# Minibinder variants against a Planctomycetia helix-turn-helix transcriptional regulator

The target is a helix-turn-helix transcriptional regulator from Planctomycetia, possibly a single domain of it.

Target sequence: MADTSRSPRHEPQATGETPAHCPAGRAMELVAHKWTIHILFALHEAGGPVRFRELQRRVAPITQKELTKRLRDLERSGLVGRRVYAEVPPRVEYRLTELGSTLIPALTGLHEWAERYGAAVDQHWRRGAGGTAE

Starting binder sequence: SSLEEHIERVLKKHPRLAGPISILISIVQQLAEAASSPEAVEELFEILENGIDLMVDAFEKKDGRGDDDDDDDDD

In silico complex, binder last:
Amino acid sequence: MADTSRSPRHEPQATGETPAHCPAGRAMELVAHKWTIHILFALHEAGGPVRFRELQRRVAPITQKELTKRLRDLERSGLVGRRVYAEVPPRVEYRLTELGSTLIPALTGLHEWAERYGAAVDQHWRRGAGGTAE
Amino acid sequence: SSLEEHIERVLKKHPRLAGPISILISIVQQLAEAASSPEAVEELFEILENGIDLMVDAFEKKDGRGDDDDDDDDD
């Protein structure tokens, strides 16, 4: 029974994420911001620096490769800060920057919206995603 | 329209907010595509506008001394 872990999320995963090239750029943008929201909320909820593995756990099922990529992008954009503690062994932690914190009130409003309309949104993605949603 | 003009004014004053605002707009557009009613879409864009305003307030508060000089009406 080890094959139950693969939810029907990437049913048409013949080529990584999306099959149609013209929509591929849009699909990648959608996926990228999905992880951005989860990461920023996880850092906000933590209230302070968070280790990579702890952050990965909070944003599961994000892969290590994807989290590394997202954190690099977020750090480059100035939204997330990376901090190294001089311990043995060294500890690397991540936190929201001042700029990254400016997104939190807006993302909170969007979260509340999603709670009010979440059934309709979920229904839309299940019907009309064309194989890129789930 | 007036939201786009508002965003343009905000970005002129606070160019560092371009990244965060772009992310927020992209998220709102994705959610609007999935929304099932005009009311849900209207609420999304209200959240976007209010979120941008809160973002500006938070950024100005952390970036220094308040926002003294915002009354110039540079339309």
């Amino acid at each position: 029974m080890a094959d139950t872990s693969r939810s029907p999320r990437h049913e048409p995963q013949a080529t990584g994420e999306t099959p149609a090239h013209c929509p591929a750029g849009r699909a990648m943008e959608l996926v990228a911001h999905k992880w951005t929201i989860h990461i920023l909320f996880a850092l906000h909820e933590a209230g302070g620096p968070v280790r990579f593995r702890e952050l990965q756990r909070r944003v599961a099922p994000i892969t290590q490769k994807e989290l590394t990529k997202r954190l690099r992008d977020l750090e480059r954009s100035g939204l997330v800060g990376r901090r190294v503690y001089a311990e043995v062994p060294p500890r690397v932690e991540y936190r929201l920057t001042e700029l990254g914190s400016t997104l939190i009130p807006a993302l909170t409003g969007l979260h509340e919206w999603a709670e009010r309309y979440g059934a309709a949104v979920d229904q839309h993605w299940r019907r009309g995603a064309g194989g890129t949603a789930e | 329209s007036s939201l786009e003009e508002h965003i343009e004014r905000v970005l002129k004053k606070h160019p560092r907010l371009a990244g965060p605002i772009s992310i927020l707009i992209s998220i709102v557009q994705q959610l609007a595509e999935a929304a099932s009613s005009p009311e849900a879409v209207e609420e999304l864009f209200e959240i976007l506008e209010n979120g941008i305003d809160l973002m500006v307030d938070a950024f100005e508060k952390k970036d220094g001394r308040g926002d003294d000089d915002d009354d110039d009406d540079d339309d």

All structures and effects on binding described here are computed predictions, not laboratory measurements.

Variant 1. The binder's second helix takes two edits, Ile23 to Leu and Leu24 to Phe, and predicted binding is improved. Leu24 lay against target Leu103 and Ala106, while the larger Phe reaches Ala106, Leu107 and Leu110. Position 23 gives up its packing against target His33 for glancing contacts. Better filling of a hydrophobic patch may explain the gain, though neither edit is tried alone. Both are carried forward in the running best.

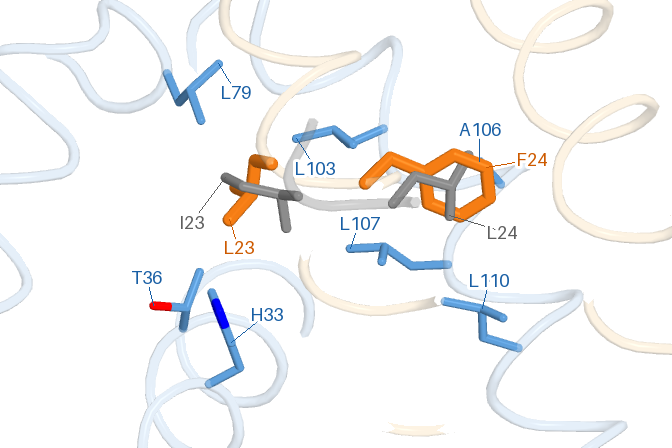
Leu24 to Phe and Ile23 to Leu near target His33, Leu103, Ala106, Leu107 and Leu110, with old side chains gray, new ones orange and target residues blue. Only one of the repeated predictions is pictured each time, with dashes for its possible hydrogen bonds; only those that persist from model to model count as bonds in the text.

Variant 2. Ser22 to Glu, Glu33 to Ala, Ser36 to Gly and Ile47 to Thr leave predicted binding essentially unchanged. The first three positions have little or no contact with the target. In the binder's third helix, the smaller Thr47 still meets target Gly109 and Leu110 but loses Trp113, an apparently tolerable loss. The edits are not kept.

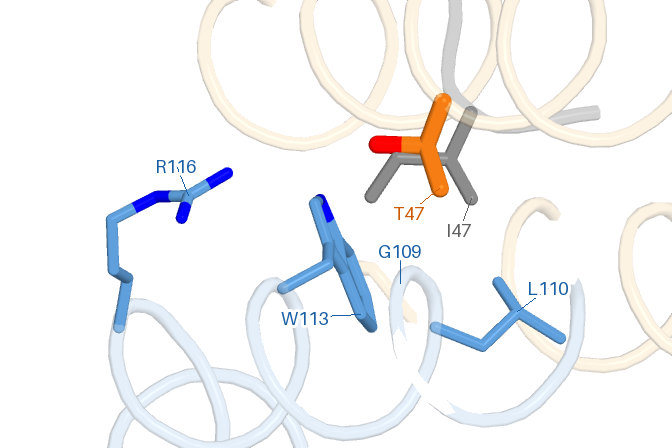
Ile47 to Thr beside target Gly109, Leu110 and Trp113.

Variant 3. With Pro20 to Tyr, Phe24 to Trp, Ala35 to Met and Met55 to Val, the modelled interface deteriorates sharply. No reliable placement of the binder emerges, so the new contacts are unknown. Binder Pro20 had rested on target Leu79, Leu99 and Leu103, and Phe24 on the neighbouring hydrophobic patch. Larger rings may overcrowd this surface, but the other edits also disturb packing positions.

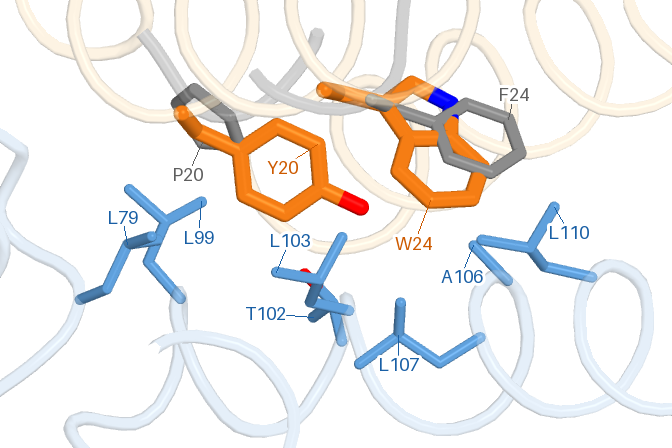
Pro20 to Tyr and Phe24 to Trp with target Leu79, Leu99, Leu103, Ala106, Leu107 and Leu110.

Variant 4. Leu17 to Gln, Ile27 to Met, Pro38 to Met and Met55 to Leu are expected to hurt considerably. Binder Met27 reaches target Val31 and Leu107 but leaves His33, and the hydrogen bond from binder Ser26 to that histidine disappears. Gln17 loses its packing on target Thr102, Leu55 keeps the same partners, and position 38 stays clear of the target. Losing the hold on His33 may matter more than the added hydrophobic reach.

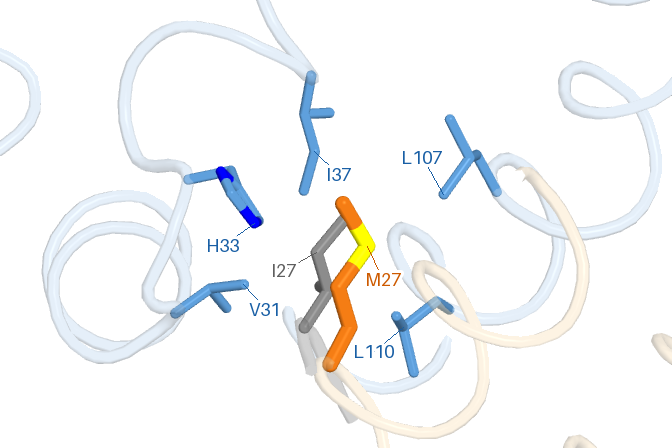
Ile27 to Met among target Val31, His33, Ile37, Leu107 and Leu110.

Variant 5. The edits are Arg16 to Leu, Pro20 to Leu, Leu23 to Asn and Phe24 to Arg, and predicted binding is greatly reduced. The binder again finds no dependable position. Arg24 would bring a charge to target Ala106, Leu107 and Leu110, which cannot compensate it. That is a plausible cause, although the Pro20 and Leu23 replacements could contribute.

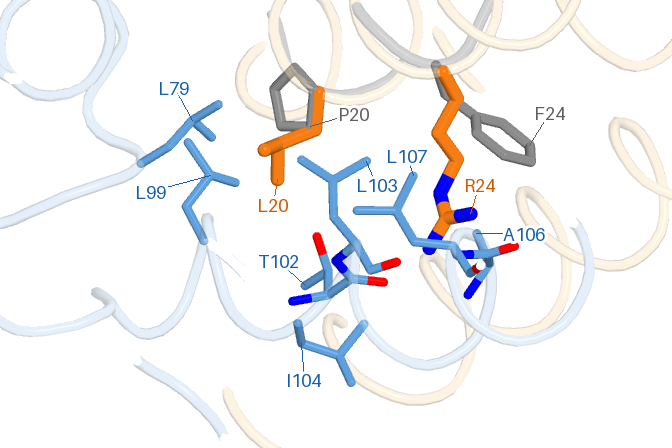
Pro20 to Leu and Phe24 to Arg, laid onto the earlier design's pose, near target Leu79, Leu99, Leu103, Ala106 and Leu107.

Variant 6. Ser2 to Ala, Gln30 to Pro, Glu43 to Asp and Met55 to Ser are expected to reduce affinity strongly. The binder shifts, and its Pro30 loses the hydrogen bond to target His33 while probably straining the second helix. Ser55 trades packing on target Thr102, Leu103 and Ala106 for a hydrogen bond to Thr102. Binder Asp43 retains the salt bridge to target Arg116 and the hydrogen bond to Tyr117, and position 2 makes no contact, so these look less responsible.

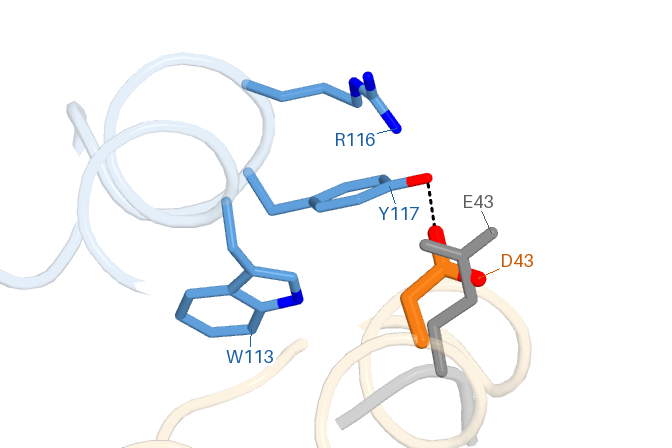
Glu43 to Asp near target Trp113, Arg116 and Tyr117, with the old binder laid onto the new pose.

Variant 7. After Gln30 to Ser, Ala34 to Trp, Ser36 to Trp and Ala58 to Asn, the modelled interface deteriorates markedly. The short Ser30 only grazes target Glu29, Leu30 and His33, and binder Asn58 loosens the contact with target Thr102. Binder Trp34 does settle against target Arg26 and Leu30, while Trp36 finds no partner. The added bulk seems not to repay the lost contacts.

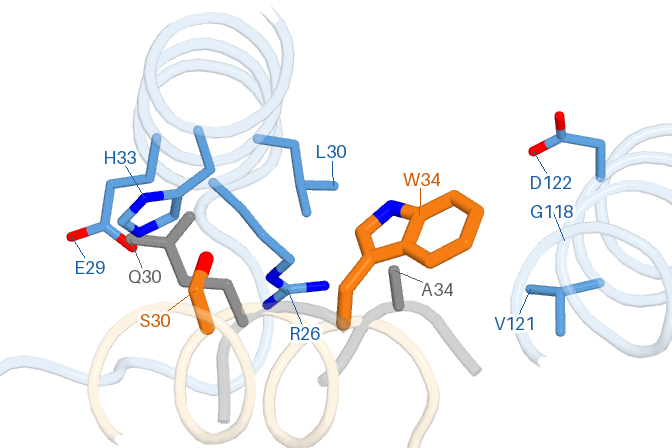
Ala34 to Trp and Gln30 to Ser beside target Arg26, Glu29, Leu30 and His33.

Variant 8. Leu17 to Phe, Ala40 to Met, Glu43 to Gln and Lys62 to Asp are expected to hurt. Neutral Gln43 cannot form the salt bridge to target Arg116, and Asp62 puts a negative charge beside target Glu98. Binder Met40 gains target Val121 but loses its backbone hydrogen bond to Trp113, while Phe17 moves from target Thr102 to Leu99. Poorer charge matching is one likely contributor.

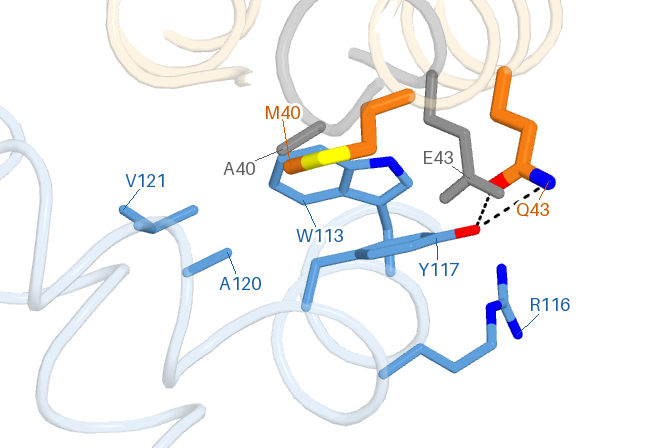
Ala40 to Met and Glu43 to Gln near target Trp113, Arg116, Tyr117 and Val121.

Variant 9. Leu23 to Thr and Asp67 to Ala reduce predicted binding by a wide margin. Binder Leu23 only brushed target His33, Thr36, Leu79 and Leu103, and Thr keeps just the leucine contacts. Position 67, in the binder's tail, makes none. These small changes do not explain the drop, though Thr is less hydrophobic and less suited to a helix than Leu.

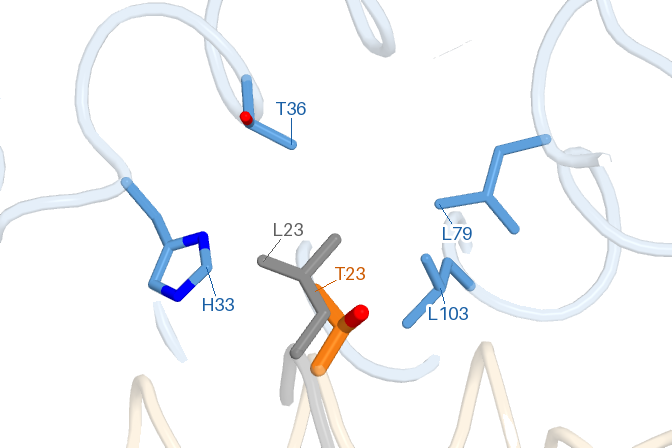
Leu23 to Thr facing target His33, Thr36, Leu79 and Leu103.

Variant 10. Phe24 to Met, Ile27 to Glu, Ser37 to Ala and Leu54 to Val are expected to hurt substantially. Binder Glu27 loses target His33 and Leu110 and leaves a carboxylate against hydrophobic Ile37, probably a costly pairing. The shorter Val54 no longer reaches target Pro105. Binder Met24 remains on the hydrophobic patch, and Ala37 loses only a faint contact with target Tyr117.

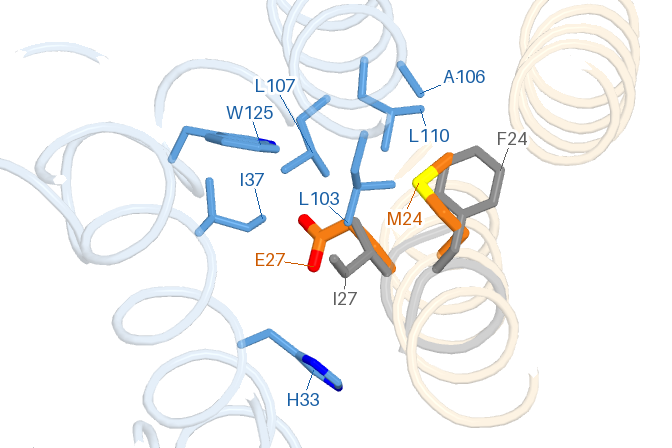
Phe24 to Met and Ile27 to Glu near target His33, Ile37, Leu103, Ala106 and Leu110, with the old binder laid onto the new pose.

Variant 11. With Gln30 to Lys, Glu39 to Asp, Glu43 to Asp and Leu54 to Gln, predicted binding is reduced. Binder Lys30 gains a salt bridge to target Glu29 but loses the His33 hydrogen bond and the packing on Leu30. Both new aspartates keep their earlier contacts. Binder Gln54 still meets target Pro105, though a polar amide may suit that nonpolar ring less well.

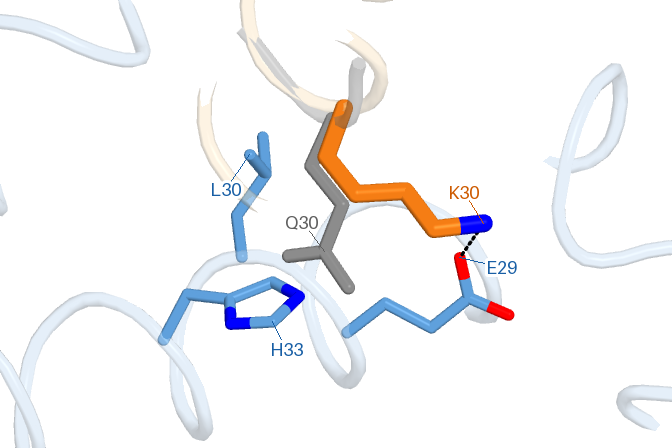
Gln30 to Lys beside target Glu29, Leu30 and His33.

Variant 12. Phe24 to Leu, Ile47 to Val, Ala58 to Gln and Lys62 to Arg make no appreciable difference to the modelled interface. Binder Leu24 retreats to target Leu103 and Ala106, and Val47 loses Trp113. Meanwhile, binder Gln58 hydrogen-bonds to target Ser101, and Arg62 forms a salt bridge with Glu98. The polar gains may offset the lost packing, and the running best stands.

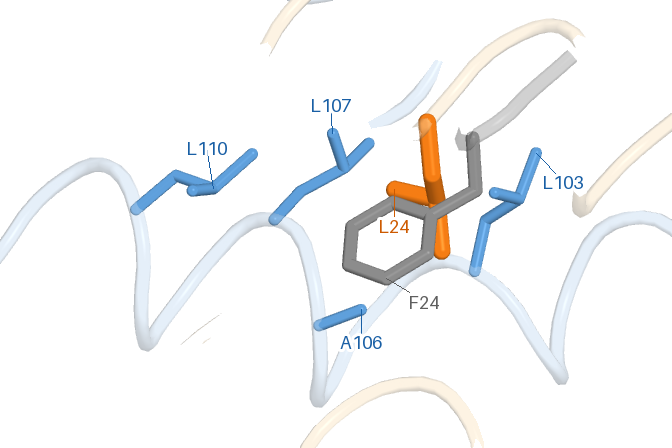
Phe24 to Leu against target Leu103, Ala106, Leu107 and Leu110.

Variant 13. Glu33 to Gly and Leu54 to Ile are expected to reduce affinity sharply. Binder Glu33 only skimmed target Arg26, and Ile54 still lies on target Pro105, although binder Pro20 loses target Leu103. The contacts hardly account for so large an effect. Since Ala33 is tolerated in variant 2, glycine may be weakening the binder's helix, or the branching of Ile54 may fit poorly.

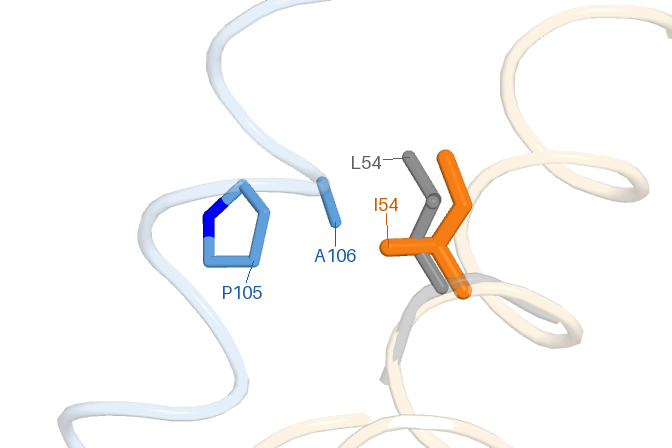
Leu54 to Ile next to target Pro105 and Ala106.

Variant 14. Under Leu17 to Met, Ile27 to Val, Ala34 to Ser and Leu44 to Thr, the modelled interface deteriorates. Binder Thr44 scarcely reaches target Trp113, which also loses packing from binder Ala35 and the hydrogen bond from Ala40's backbone. Val27 and Ser34 keep their partners, while Met17 loosens from target Thr102. The erosion around the tryptophan is the most evident explanation.

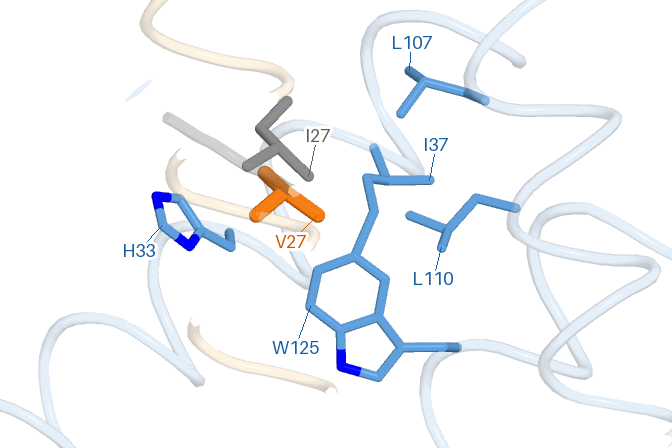
Ile27 to Val with target His33, Ile37 and Leu110.

Variant 15. Gly19 to Pro, Gln30 to Glu, Glu43 to Asp and Ile47 to Val are expected to enhance affinity. Binder Pro19 rests on target Ser77, which the glycine did not reach, and may stiffen the early part of the second helix. Glu30 keeps target Leu30 but loses Glu29 and His33. Asp43 preserves its links to target Arg116 and Tyr117, and Val47 stays on Leu110 and Trp113. Binder Leu31 gains target Trp125, while Ile27 and Val28 lose Leu110. No single edit can be credited, and all four enter the running best.

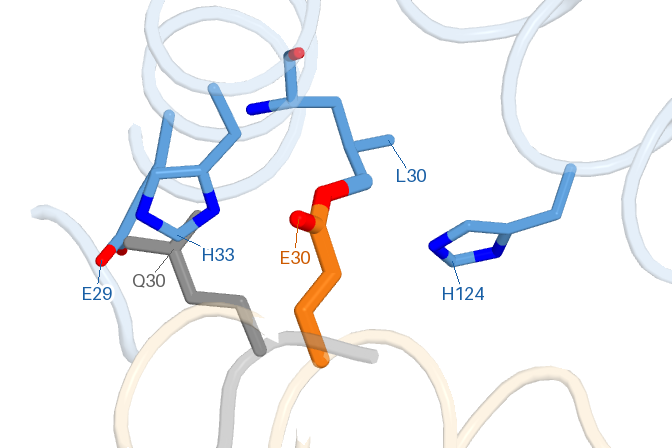
Gln30 to Glu near target Glu29, Leu30 and His33.

Variant 16. Following Glu33 to Ala, Ser36 to Gly, Val47 to Thr and Lys62 to Leu, predicted binding is about the same. Binder Ala33 gives up a salt bridge to target Arg26 that the running best now has, and Thr47 loses target Trp113. Leu62 still touches target Glu98, and Gly36 remains peripheral. Binder Ile27 and Val28 regain target Leu110, perhaps balancing the losses. The edits are not kept.

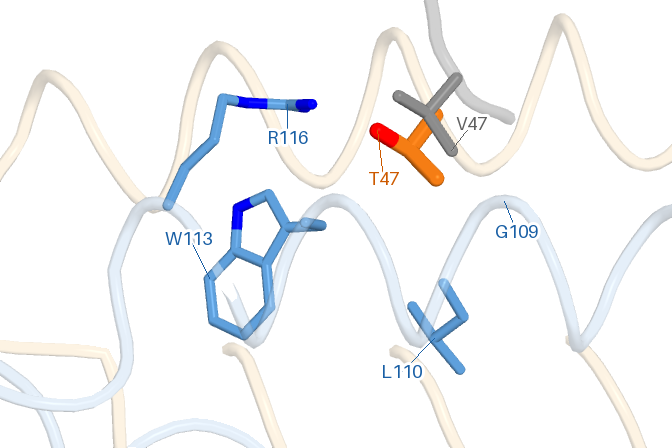
Val47 to Thr beside target Gly109, Leu110 and Trp113.

The best design overall is variant 15, which carries Gly19 to Pro, Ile23 to Leu, Leu24 to Phe, Gln30 to Glu, Glu43 to Asp and Ile47 to Val. Its interface is confidently modelled, and its predicted binding is far better than the starting binder's.

Final binder sequence: SSLEEHIERVLKKHPRLAPPISLFISIVQELAEAASSPEAVEDLFEVLENGIDLMVDAFEKKDGRGDDDDDDDDD

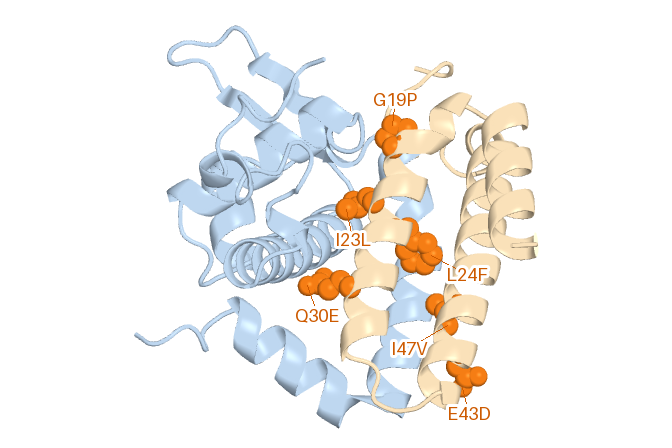
The final complex, with the target pale blue, the binder pale orange and side chains that differ from the start as orange spheres.

The predictions favor two binder helices covering the target's hydrophobic stretch from Leu99 to Trp113. Binder Pro20 meets target Leu79 and Leu103, with Pro19 on Ser77 and Leu23 nearby. Position 24 suits Phe, or possibly Leu, against target Leu103 and Ala106. Binder Ile27 covers target His33 and Ile37, while Leu31, Ala35, Leu44 and Val47 surround Trp113, with position 47 the most tolerant of those varied. Binder Leu54 belongs on target Pro105 and Met55 on Thr102, Leu103 and Ala106, as every variant replacing either fares worse.

Among polar contacts, the predictions favor Asp or Glu at binder position 43 for target Arg116 and Tyr117, and hydrogen bonds from binder Ser26 to target His33 and from Ala40's backbone to Trp113. They disfavor charges at binder positions 24 and 27, an acid facing target Glu98, large rings crowded into positions 20 and 24, polar replacements of Leu23 or Leu44, and Pro30 or Gly33 within the second helix. Because the edits always come in groups, each of these preferences is an inference.